The target was subunit IIA of a PTS sugar transporter from Megamonas, or possibly one domain of it. Its site was a largely hydrophobic patch of loops, helices and strands, with acidic residues at the edges.

Target sequence: MKNLILTSPIPGELIALNKVKDPAFSSGAMGAGCGIVPSEGKVFAPFDAKVEVLFETKHAIGLTGTDGESILIHIGIDTLNGKPFHNLVNQGDTVKKGDLLLTFDIDEIKKAGYDVTTPYLVTNAFDYDEITIKNDDQVILAKSAQKDDEDTKNNNISENNAIDTNSKNLLSVD

Starting minibinder, 76 residues: MSEEEKEKANRELGNLNLKIQRRRLKKIKTEEELEELKKIYTEAAELEPFKDIKKQMIKMLEDAKEEVKEYKKANQ

Predicted starting complex, target first:
């Protein structure tokens, strides 16, 4: 299984998840990740991805990639009231790394009294042995314990042991 | 109107968490792993976005306990 290096989808600074002021995220209940303190109100695709879910309120977007990436980006804390979120993509779309997905207005969100801190979660963190946030490098690392042995030995071609993306897409179940 | 959107967003987050946890629980093969997740889910089920899925989470935890027992017997 490949290790993942996940870059930030939003210009800003990664902070520890336990600094996010919402226990729905900071408790780890939805999985491992971090927070982003945005410097610009722009969400870019961090990898070539499918838009697996786009919340009807447009403030949260889930992405899956072909290398096992599965993430959720939740803009702001305490549910924003349909205010300044503009989606440039729709649920089900395929996007390329670097594509602009959503825009939001940091100043308007703050003036409305909301925290713009943005949870950035690895929704399939349980598929990996370790999730580490590298604040200095501004990345999330997702590591497999057996990258040199089990992942490369008898299945070097890596047909991905019949991992079907339809049944493994956590964000599109039911 | 704005409170309705907040409730809808909370429901969407709760439903997404249920999907994530359903998949996580299918991968658990040991009682130790299950016990660790039970602690997390028990606390999380009281959080605002997750209150409405509490019964389903409890049911999934009980189903996973039986599957772990059956897996253990099958691999003796």
């Amino acid at each position: 299984m490949k290790n993942l290096i996940l870059t930030s989808p939003i210009p800003g600074e990664l902070i520890a998840l336990n600094k996010v002021k919402d226990p729905a995220f900071s408790s780890g209940a939805m999985g491992a990740g971090c927070g982003i303190v945005p410097s610009e109100g722009k969400v870019f695709a961090p990898f070539d991805a499918k838009v697996e879910v786009l919340f009807e309120t447009k403030h949260a977007i889930g992405l899956t990639g072909t290398d096992g990436e599965s993430i959720l980006i939740h803009i702001g804390i305490d549910t924003l009231n349909g205010k300044p979120f503009h989606n440039l993509v729709n649920q089900g779309d395929t996007v390329k790394k670097g594509d602009l997905l959503l825009t939001f207005d940091i100043d308007e969100i703050k003036k409305a009294g909301y925290d713009v801190t943005t949870p950035y979660l690895v929704t399939n963190a349980f598929d990996y042995d370790e999730i580490t946030i590298k604040n200095d490098d501004q990345v999330i690392l997702a590591k497999s314990a057996q990258k040199d042995d089990e992942d490369t030995k008898n299945n070097n071609i890596s047909e991905n042991n019949a991992i079907d993306t339809n049944s493994k897409n956590l964000l599109s179940v039911d | 109107m704005s409170e309705e959107e907040k409730e809808k967003a909370n429901r969407e987050l709760g439903n997404l968490n249920l999907k994530i946890q359903r998949r996580r629980l299918k991968k658990i093969k040991t009682e130790e792993e299950l016990e660790e997740l039970k602690k997390i889910y028990t606390e999380a089920a009281e959080l605002e976005p997750f209150k409405d899925i509490k019964k389903q989470m409890i049911k999934m935890l009980e189903d996973a306990k039986e599957e772990v027992k059956e897996y253990k017997k099958a691999n003796q």

Binder helix 1 laid L13, L16 and I20 across target F25, M30, F55, L72 and T123, flanked by salt bridges to target E56 and D127. All structures and binding changes described here were computed, not measured.

## Candidate 1: I40L

I40L altered a binder helix 2 residue that only grazed target A29. Set against the starting design, its predicted affinity came out far behind. No reliable pose emerged, and so slight an original contact did not explain the loss.

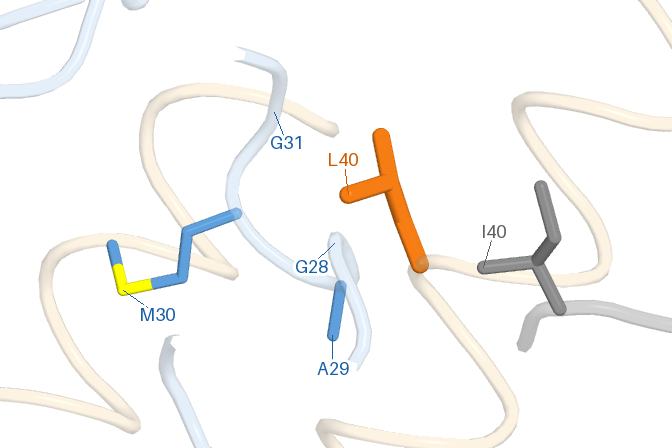
Binder I40L laid onto the earlier pose near target G28, A29 and M30, with the old side chain gray, the new one orange and target residues blue. Throughout, dashed lines are the polar contacts of just the one model drawn; the discussion ignores those that don't recur across predictions.

## Candidate 2: S2T/R24H/K72I

Of the binder residues changed in S2T/R24H/K72I, only R24 in helix 1 steadily touched the target, at F126; S2 sat in a loop and K72 in helix 3. The model said the trio strengthened the interface, and it became the best design so far.

H24 still rested on target F126. The hydrogen bond to target A29's backbone passed from binder Q21 to N17, while binder I20 reached target M30 and binder Y41 reached target A29. Closer seating may have helped, but no single mutation could be credited.

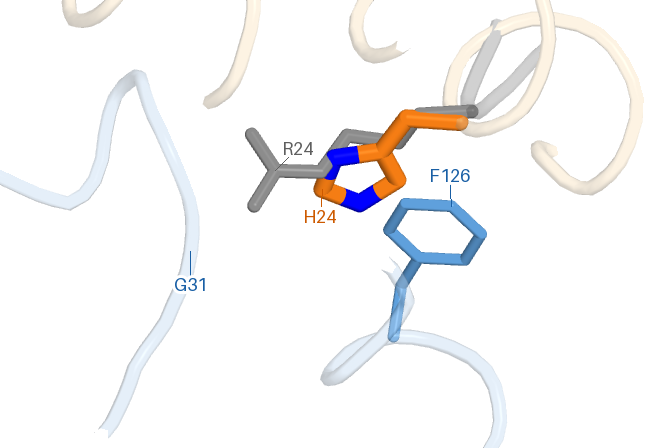
Binder R24H beside target G31 and F126.

## Candidate 3: R23K

R23K changed a helix 1 arginine that leaned on target F126. Per the model, it probably did not alter affinity appreciably, and R23 stayed. Lysine kept the contact, suggesting that either long, positive side chain could serve. Elsewhere, binder E5 met target N81 and binder K6 left target L80.

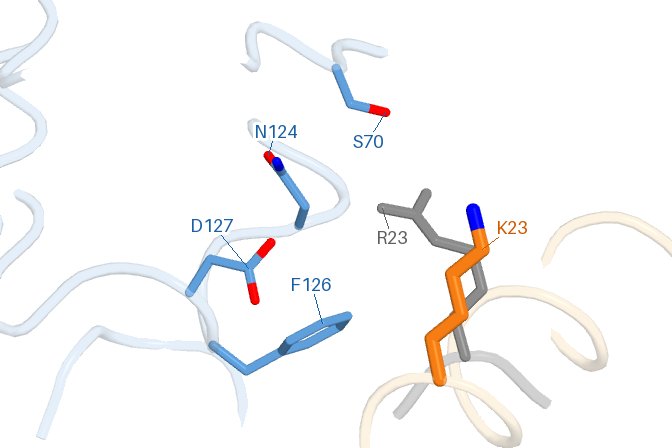
Binder R23K near target N124, F126 and D127.

## Candidate 4: F50L

F50L removed an aromatic ring from a binder loop, where it lay against target A24 and M30. Predicted affinity fell far behind that of the best design so far, so F50 remained. The variant could not be placed confidently; perhaps the smaller leucine failed to cover both target residues.

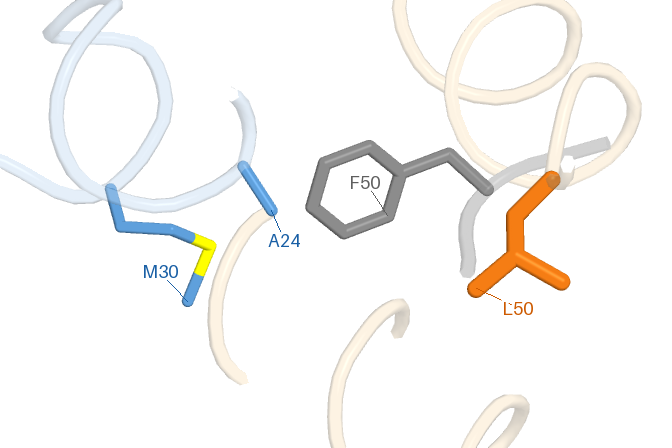
Binder F50L overlaid on the earlier pose, with target A24 and M30.

## Candidate 5: I40Y

I40Y replaced the helix 2 isoleucine, which by now rested against target A29. The model said it greatly weakened the interface, and it was dropped. There was no dependable pose to inspect, but tyrosine may have been too bulky so near the target loop.

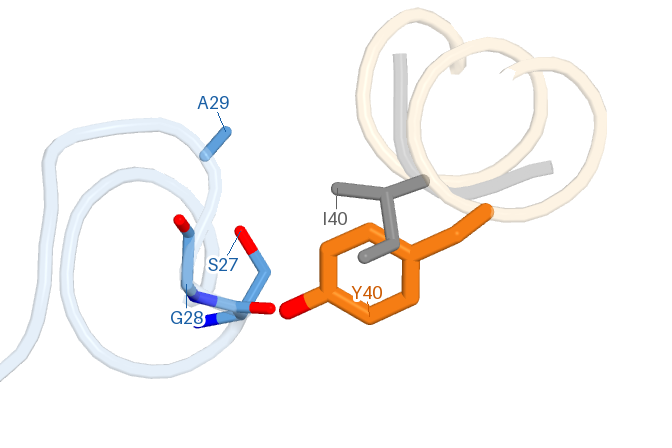
Binder I40Y overlaid on the earlier pose, with target S27, G28 and A29.

## Candidate 6: L47W

L47W enlarged a binder loop residue touching target P23 and A24. Per the model, it probably lowered affinity sharply, and leucine was kept. The binder's placement became uncertain, possibly because tryptophan's rigid double ring did not fit where leucine had.

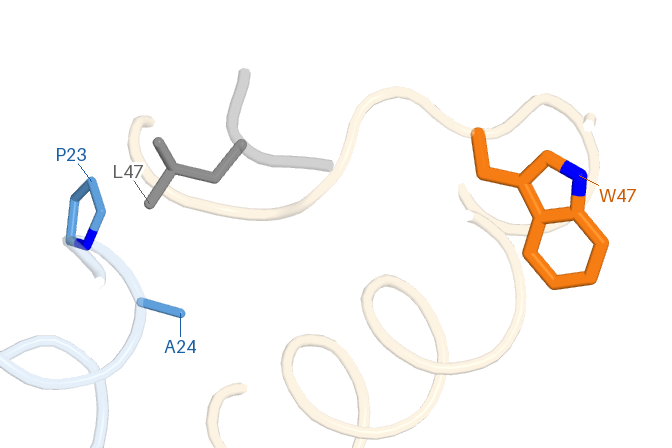
Binder L47W laid onto the earlier pose beside target P23 and A24.

## Candidate 7: K27L

K27L replaced a helix 1 lysine that contacted target F126 and formed a salt bridge with target D127. Its computed affinity came out far behind the best design so far, and K27 stayed. No convincing pose was found. Leucine could offer hydrophobic contact but no charge, making the missing salt bridge a likely cause.

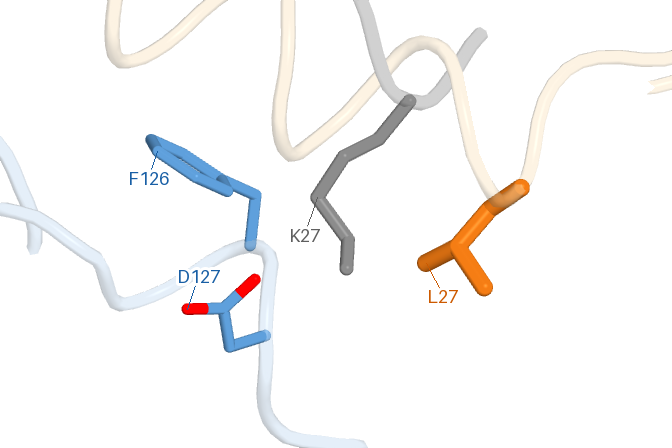
Binder K27L laid onto the earlier pose beside target F126 and D127.

## Candidate 8: M1P

M1P changed the binder's first residue, which lay on target L80 and N81. The model said the interface became much weaker, and the mutation was discarded. Proline touched only N81 and the pose moved, separating binder R23 from target F126 and binder F50 from target A24 and M30. Methionine's flexible reach may have helped hold the whole binder in position.

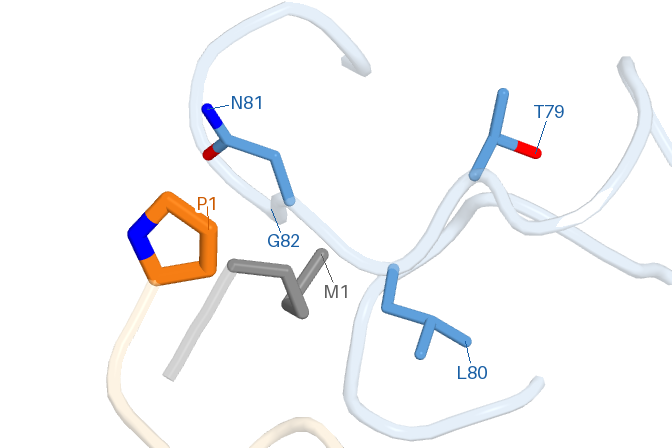
Binder M1P near target T79, L80 and N81.

## Candidate 9: N17L

N17L replaced a helix 1 asparagine that hydrogen-bonded to target A29's backbone and touched target M30. Per the model, it probably boosted affinity, and it was carried forward. Leucine nestled against both residues. A buried polar group must repay the cost of shedding water, so hydrophobic packing was plausibly worth more here than the hydrogen bond.

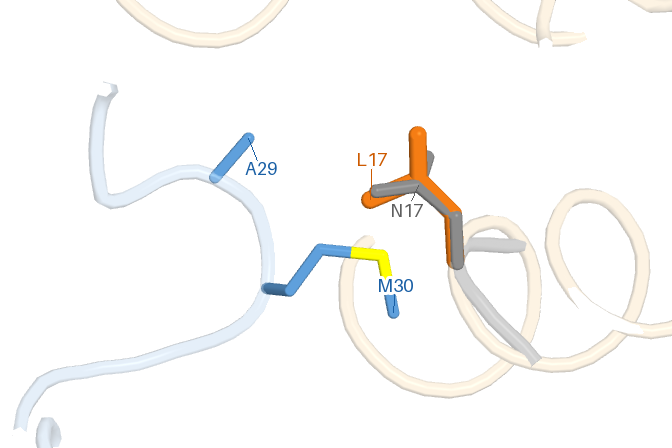
Binder N17L with target A29 and M30.

## Candidate 10: T2S

T2S restored serine at a binder loop position with no lasting target contact. Against the best design so far, predicted affinity came out about even, and T2 remained. Serine made no stable contact either, which may explain the tie, although the pose shifted and binder F50 lost touch with target M30.

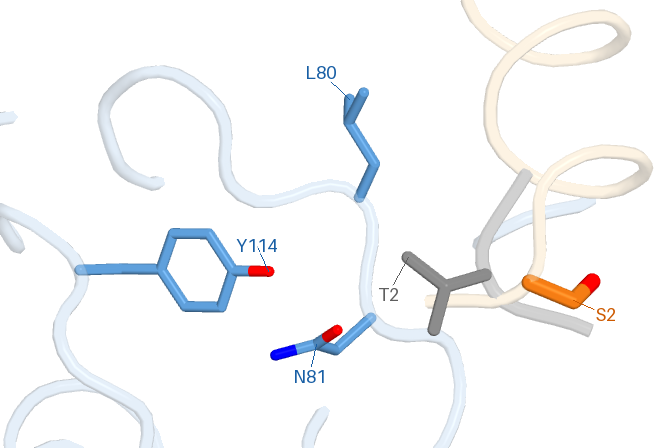
Binder T2S with target L80, N81 and Y114.

## Candidate 11: I20L/I40F/A44Y

I20L/I40F/A44Y altered two binder helices. I20 in helix 1 touched target M30 and T123; in helix 2, I40 rested on target A29 and A44 just brushed it. The model said the combination severely weakened the interface, and none of it was kept. No trustworthy pose resulted. Two new rings near A29 may have crowded the target loop, but the mutations' effects could not be separated.

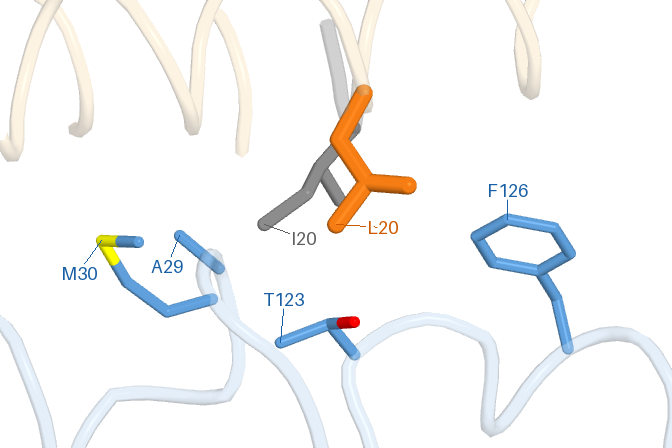
Binder I20L overlaid on the earlier pose, with target A29, M30, T123 and F126.

## Candidate 12: K27W

K27W put an aromatic residue in place of the binder lysine that lay on target F126 and paired with target D127. Per the model, it probably lowered affinity greatly, so lysine stayed. As with leucine, the pose was unresolved. Both replacements were uncharged, which supported the inference that the salt bridge mattered.

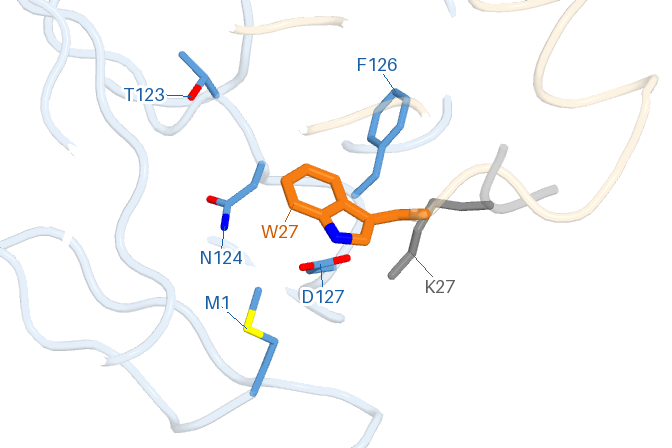
Binder K27W near target N124, F126 and D127.

## Candidate 13: I40L

I40L again changed the helix 2 residue touching target A29, this time in a binder carrying S2T/N17L/R24H/K72I. Its predicted affinity came out ahead, making it the best design so far.

Leucine reached both G28 and A29 of the target, while the pose shifted and binder E12 stopped packing against target E56. Since the same mutation had fared very poorly in the starting design, the intervening changes may have positioned helix 2 where leucine's different branching fitted.

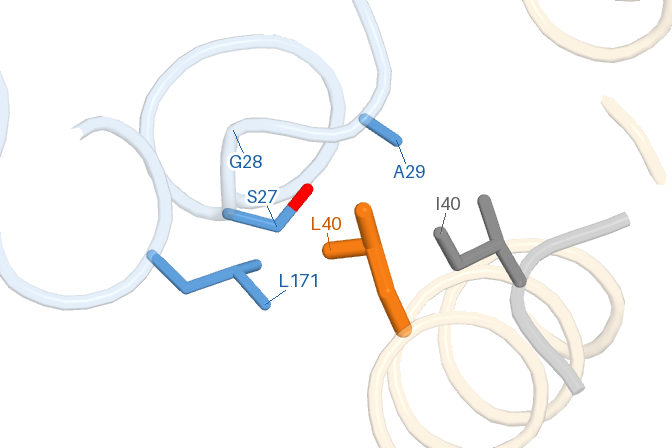
Binder I40L beside target S27, G28 and A29.

## Candidate 14: E67A

E67A removed a charge from binder helix 3, at a position without persistent target contact. The model said it weakened the interface drastically, and E67 was retained. No reliable pose emerged, and the interface contacts offered no explanation. The glutamate might have supported the binder's own fold.

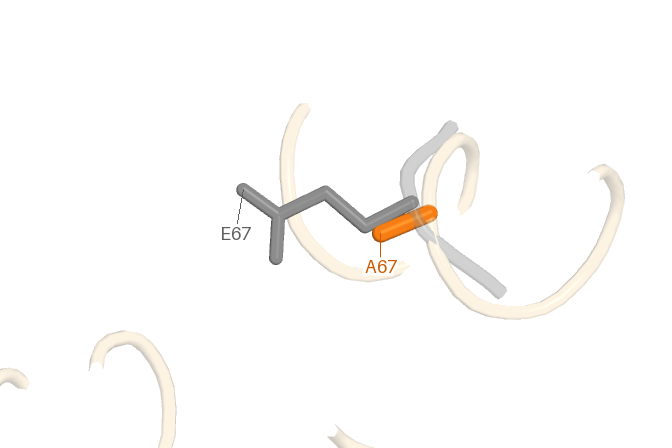
Binder E67A laid onto the earlier pose, with no target residue close enough to draw.

## Candidate 15: H24K

H24K replaced the helix 1 histidine resting on target F126. Per the model, it probably lowered affinity, and histidine stayed. Lysine still touched F126, but the pose moved and binder K6 met target L80. The contacts did not account for the drop, though a compact ring may have suited phenylalanine better than a flexible, charged chain.

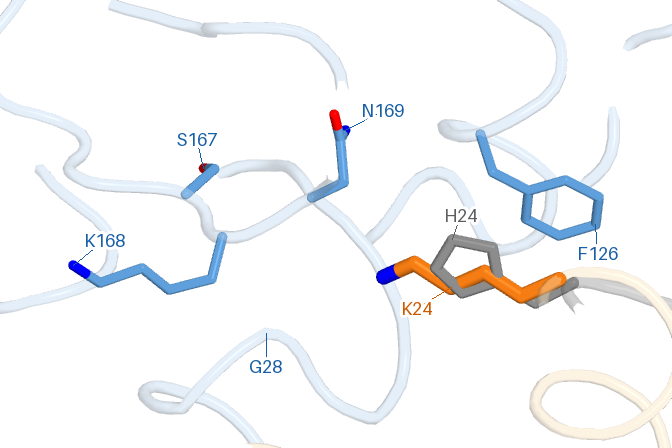
Binder H24K with target G28, F126 and K168.

## The final design and what the target favored

The best design overall was candidate 13, carrying S2T/N17L/R24H/I40L/K72I. It was predicted to bind far better than the starting design, with a confidently modelled interface.

Final sequence: MTEEEKEKANRELGNLLLKIQRRHLKKIKTEEELEELKKLYTEAAELEPFKDIKKQMIKMLEDAKEEVKEYIKANQ

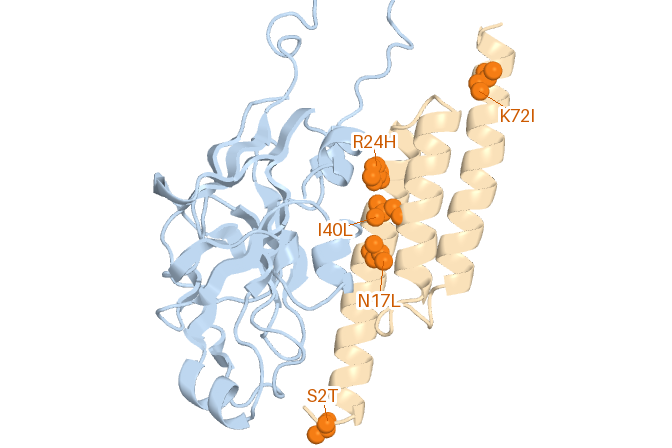
The final complex, with the target pale blue, the binder pale orange and side chains that differ from the start as orange spheres.

The predictions favored a hydrophobic face on binder helix 1, with L13, L16, L17 and I20 gathered around target M30; at position 17, leucine outdid a hydrogen-bonding asparagine. Charges flanked this face, binder K8 pairing with target E56 and binder R23 and K27 with target D127. Position 23 accepted lysine, whereas position 24, against target F126, preferred histidine to lysine. Binder L40 and Y41 covered target A29, although leucine helped only after other mutations. Binder L47 and F50 covered target P23 and A24, and binder M1 reached target L80.

The predictions argued against hydrophobic replacements for binder K27, bulky rings at positions 40 and 47, shrinking F50 to leucine and starting with proline. They also cautioned against treating a residue such as binder E67 as dispensable merely because it made no steady contact with the target.